Antibody variants against a PE-PGRS virulence associated protein

The surface that this antibody Fv covered on its target, a PE-PGRS virulence associated protein, was made mostly of loops, together with a few residues in strands. It offered a mixture of prolines, glycines, exposed backbone and charged side chains.

Target sequence: MELGMIIPNVMLGGIPIVIHGGAPQCQYQAVDGGVERLRLSGGAAVQMTHWRKTAITISGSGWIGTGMLGLDFDSPLELRCNASLGVSGRTAADRVFTIPGEVRPDAGPWGLALVGREWVRTDVSSAGQVITVSEIPGAQLYRVEWWPLFHVFASIPPEALDSSNNSRTWQIVAEEI

Starting antibody: VH: QVQLQESGPGLVKPSETLSLTCTVSGFLVGDYDWHWVRQAPGKGLEWLGVIQIYGRTDYNTPFTSRLTISVDTSKNQFSLKLSSVTAADTAVYYCARSFNLVLDHWGQGTLVTVSS VL: EIVLTQSPDFQSVTPKEKVTITCRASQSDPHYLHWYQQKPDQSPKLLIKHVTILESGIPSRFSGSGSGTDFTLTINSLEAEDAATYYCQQGPKYPWTFGQGTKLEIK

All structures and effects on binding were computed, not measured, and may be mistaken. Antibody residues are marked HC for the heavy chain or LC for the light chain and numbered sequentially along each chain; residues without a chain label belong to the target.

In the starting design, HC D33 formed a salt bridge with R80, CDR-H2 lay against the loops around N9 and D106, and CDR-H3 reached G13, I15 and the stretch from P76 to E78. The light chain met S75, P76, H151 and I177.

The first candidate, LC Y32F, was predicted to bind better than the start. The tyrosine in CDR-L1 had both rested against H151, a strand residue, and hydrogen-bonded to it. Phenylalanine kept the ring contact without the hydroxyl, which suggested that the hydrogen bond had added little. A polar group must give up water to enter an interface, and its new bond does not always repay that cost. The mutation was carried forward.

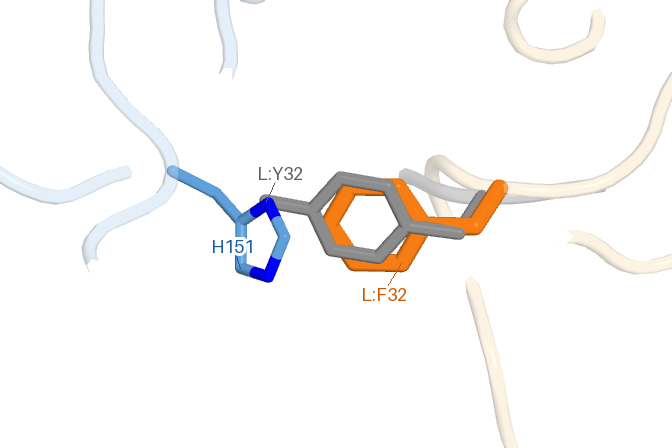
LC Y32F beside H151, with the old side chain in gray, the new one in orange and the target in blue. In every panel, a dashed line is a polar contact in that particular model; only those that persist from model to model count as bonds in the text.

With HC N100I, the antibody was far less likely to bind, by the model. This CDR-H3 asparagine had touched G13 and L77 while hydrogen-bonding to the backbone of P76 and E78. The variant could not be placed reliably on the target, so its contacts were unknown. Isoleucine is branched and has no side-chain amide to pair with backbone, a plausible reason for the loss. The asparagine stayed.

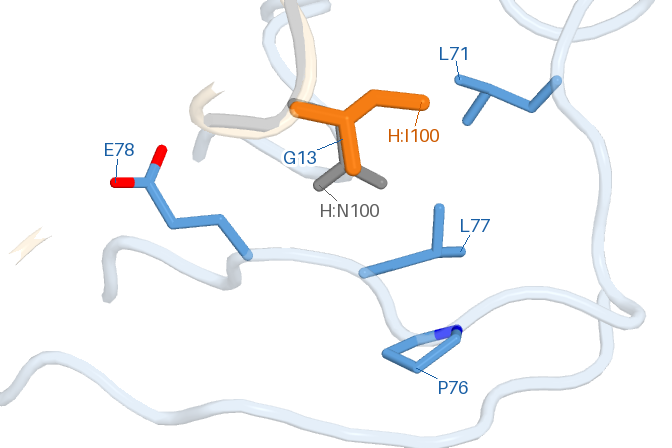
HC N100I, laid onto the earlier design's pose, with G13, L71, P76, L77 and E78.

HC I53R, in CDR-H2, made the modelled interaction much weaker. Isoleucine had sat against M11 and D106, whereas no dependable arrangement of the complex emerged with arginine. Although an acidic neighbour might seem to invite a positive charge, this site probably suited a compact, nonpolar side chain better than a long, charged one. The mutation was dropped.

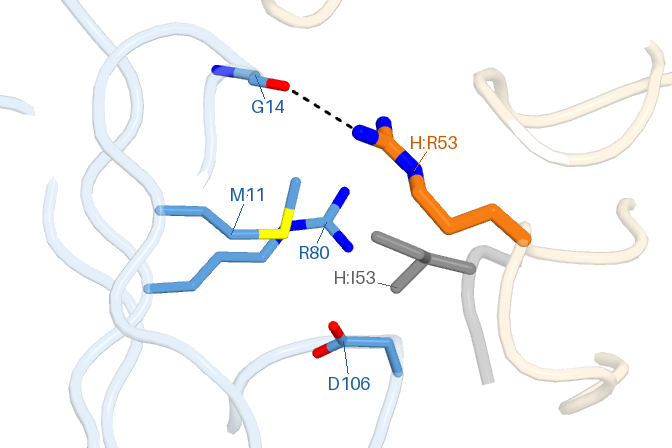
HC I53R among M11, G14, R80 and D106.

The next candidate carried HC Q52F and was predicted to bind far better. Phenylalanine in CDR-H2 lay against P105 and D106, just as glutamine had, and LC Y94 gained a contact with P105. Since the partners of HC residue 52 were unchanged, the gain probably reflected a better fit: a flat aromatic face stacks well on a proline ring and has less flexibility to lose than glutamine. The best design so far now held LC Y32F and HC Q52F.

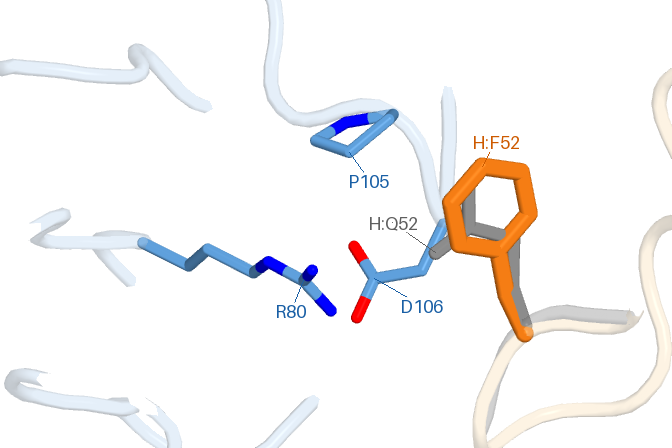
HC Q52F with R80, P105 and D106.

HC R56G, also in CDR-H2, made the modelled interaction weaker. Arginine had hydrogen-bonded to the backbone of P105 and G108 and leaned on D106 and A107. Glycine made no lasting contact, and a new hydrogen bond from HC Y54 to N9 did not make up the difference. Removing the side chain apparently loosened the modelled hold on this target loop, and arginine was retained.

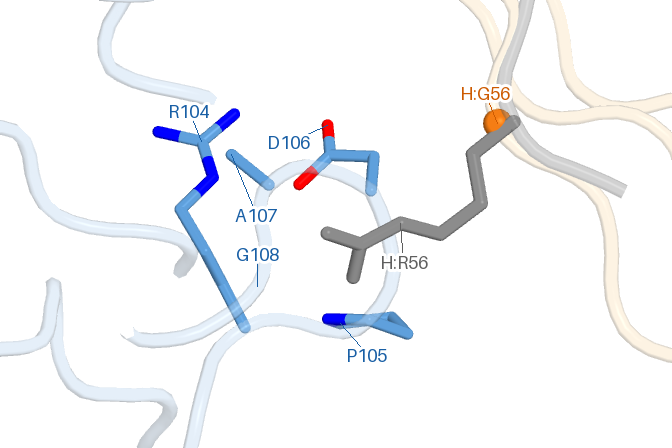
HC R56G beside the target loop from R104 to G108.

LC H31L left predicted binding about where it was. Histidine in CDR-L1 had touched I177, the last residue of the target sequence, while leucine found no consistent partner. That contact therefore seemed to contribute little, and the mutation was not kept.

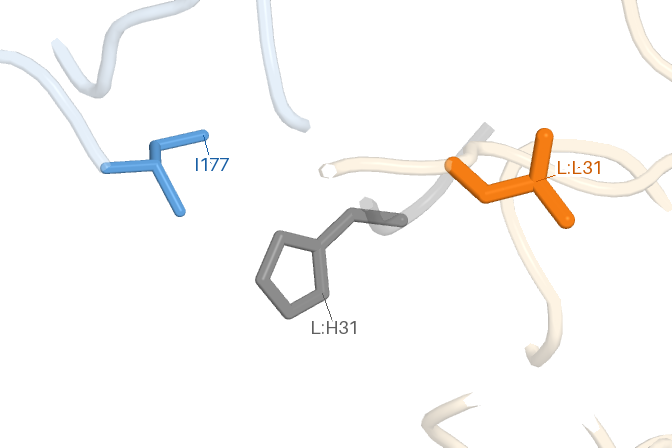
LC H31L near I177.

A candidate with LC F32K was about as likely to bind, by the model, as the best design so far. Phenylalanine had contacted P76 and H151; lysine lost P76 but stayed against H151 and added a hydrogen bond to it. An aromatic ring was evidently not required. Both lysine and tyrosine bonded to H151, so the contacts alone did not explain why tyrosine had fared less well. Phenylalanine remained.

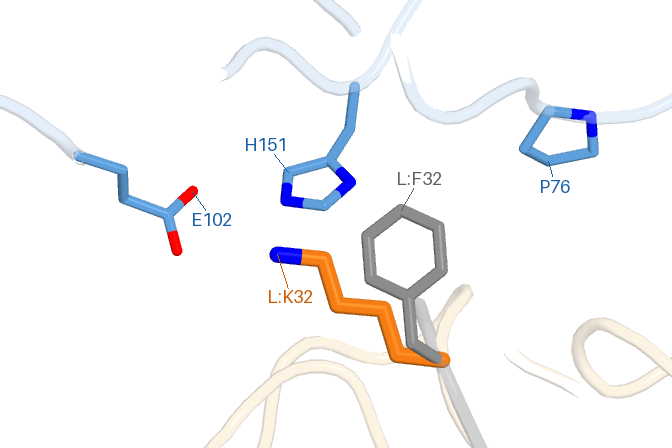
LC F32K with P76, E102 and H151.

HC F52M was predicted to bind worse. Methionine reached the same residues as phenylalanine, P105 and D106, so a nonpolar side chain in that spot was not enough to match the ring. Together with the glutamine result, this pointed to a preference for a rigid, flat surface against the proline. HC F52 was kept.

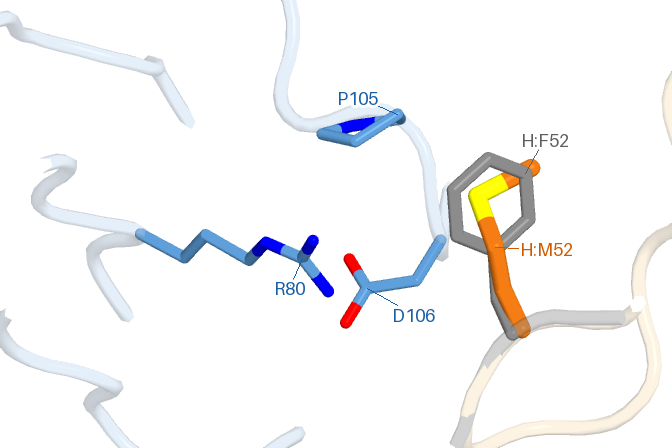
HC F52M with R80, P105 and D106.

With HC R56N, predicted binding was essentially unchanged. Asparagine gave up arginine's contacts with A107 and G108 but still touched D106 and hydrogen-bonded to the backbone of P105. Set beside the glycine result, this suggested that a polar link to the loop mattered more than length or positive charge. Arginine stayed in place.

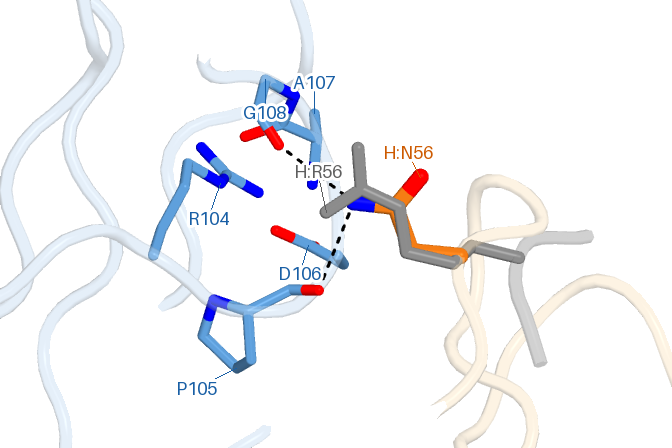
HC R56N beside the target loop from R104 to G108.

Combining HC F52Y with HC F99T made no appreciable difference to the modelled interaction. Tyrosine preserved the contacts with P105 and D106. In CDR-H3, phenylalanine had rested on G14 and I15, whereas the smaller threonine only grazed G13, G14 and I15. Elsewhere, the backbone of HC N100 gained a hydrogen bond to that of G13, and LC Y94 lost its contact with P105. The mutations could each have been neutral or could have offset one another. Neither was carried forward.

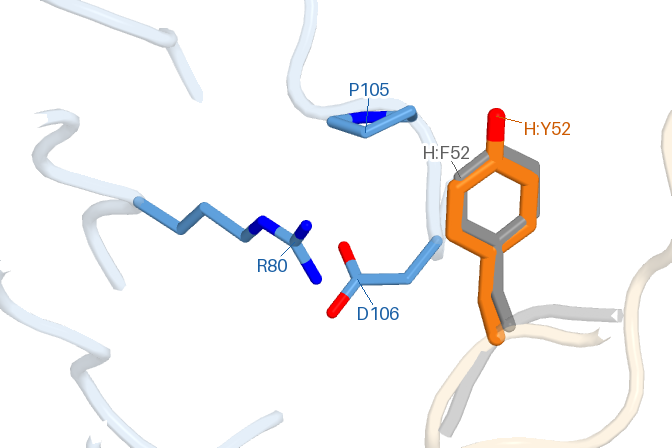
HC F52Y with R80, P105 and D106.

The candidate bearing HC D33M was predicted to bind far worse. Aspartate in CDR-H1 had formed the salt bridge with R80, and with methionine no trustworthy pose was found. An uncharged side chain would leave that arginine without its counter-charge, which probably accounted for the loss. Aspartate was retained.

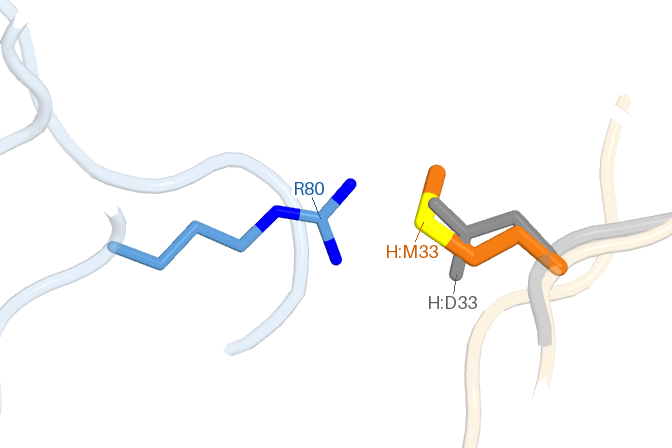
HC D33M, laid onto the earlier design's pose, beside R80.

After LC H31M, the modelled interaction held steady. Like leucine, methionine lost histidine's contact with I177 and made no lasting one of its own, although LC K93 gained a salt bridge with E102. The position again appeared tolerant, and histidine remained.

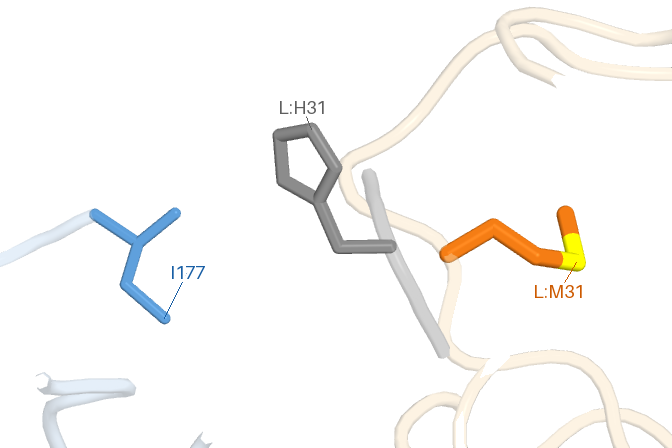
LC H31M near I177.

Together, LC I53K and LC P92D made the modelled interaction stronger. In CDR-L2, isoleucine had only brushed D72 and S75, whereas lysine formed a salt bridge with D72. In CDR-L3, proline had rested on H151, which aspartate scarcely reached. Elsewhere, HC R56 settled against G108, HC L101 against H151 and LC F32 against L77, while HC I53 lost M11 and HC R56 lost its hydrogen bond to the P105 backbone. The new charge pair was a plausible contributor, but neither mutation was tested alone, so the gain belonged to the combination. Both were carried forward.

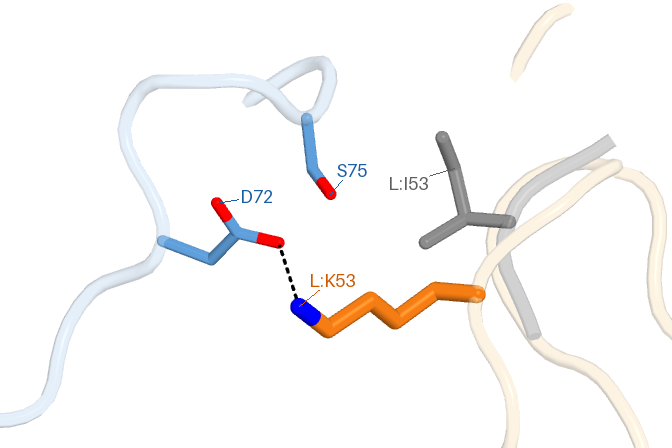
LC I53K with D72 and S75.

HC R56S was predicted to bind about as well as the best design so far. Arginine had lain against A107 and G108 and hydrogen-bonded to the G108 backbone; serine bonded to the backbone of P105 instead. As with asparagine, a small polar side chain seemed sufficient. The mutation was not kept.

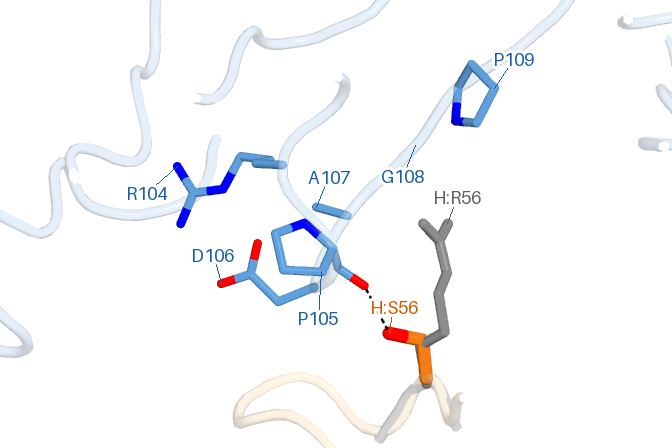
HC R56S beside the target loop from R104 to P109.

The best design overall carried HC Q52F, LC Y32F, LC I53K and LC P92D. It was predicted to bind far better than the start, and its interface was modelled with confidence.

Final antibody: VH: QVQLQESGPGLVKPSETLSLTCTVSGFLVGDYDWHWVRQAPGKGLEWLGVIFIYGRTDYNTPFTSRLTISVDTSKNQFSLKLSSVTAADTAVYYCARSFNLVLDHWGQGTLVTVSS VL: EIVLTQSPDFQSVTPKEKVTITCRASQSDPHFLHWYQQKPDQSPKLLIKHVTKLESGIPSRFSGSGSGTDFTLTINSLEAEDAATYYCQQGDKYPWTFGQGTKLEIK

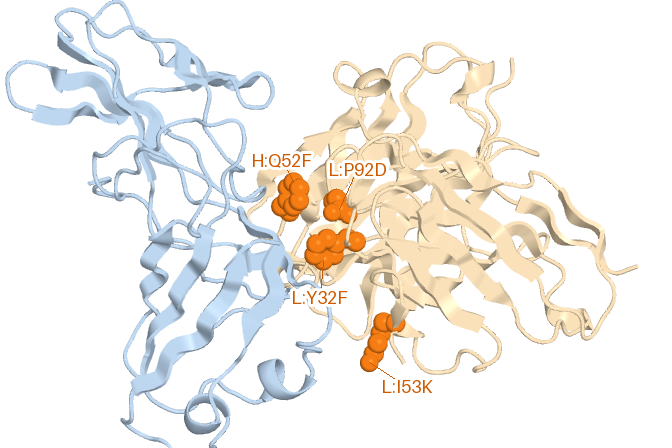
The whole final complex, with the target in pale blue, the antibody in pale orange and the side chains that differ from the start as orange spheres.

Against this target, the predictions favored an aspartate at HC 33 to pair with R80, an asparagine at HC 100 to bond with the backbone of P76 and E78, and a compact nonpolar residue at HC 53. They preferred an aromatic ring at HC 52 against P105 and D106, and at HC 56 a side chain able to hydrogen-bond to that loop's backbone, whether arginine, asparagine or serine. In the light chain, they favored phenylalanine or lysine over tyrosine at LC 32, and lysine at LC 53, facing D72, in combination with aspartate at LC 92; LC 31 mattered little. The changes most worth avoiding, by the model, were nonpolar replacements at HC 33 or HC 100 and arginine at HC 53, along with losing the ring at HC 52 or the side chain at HC 56.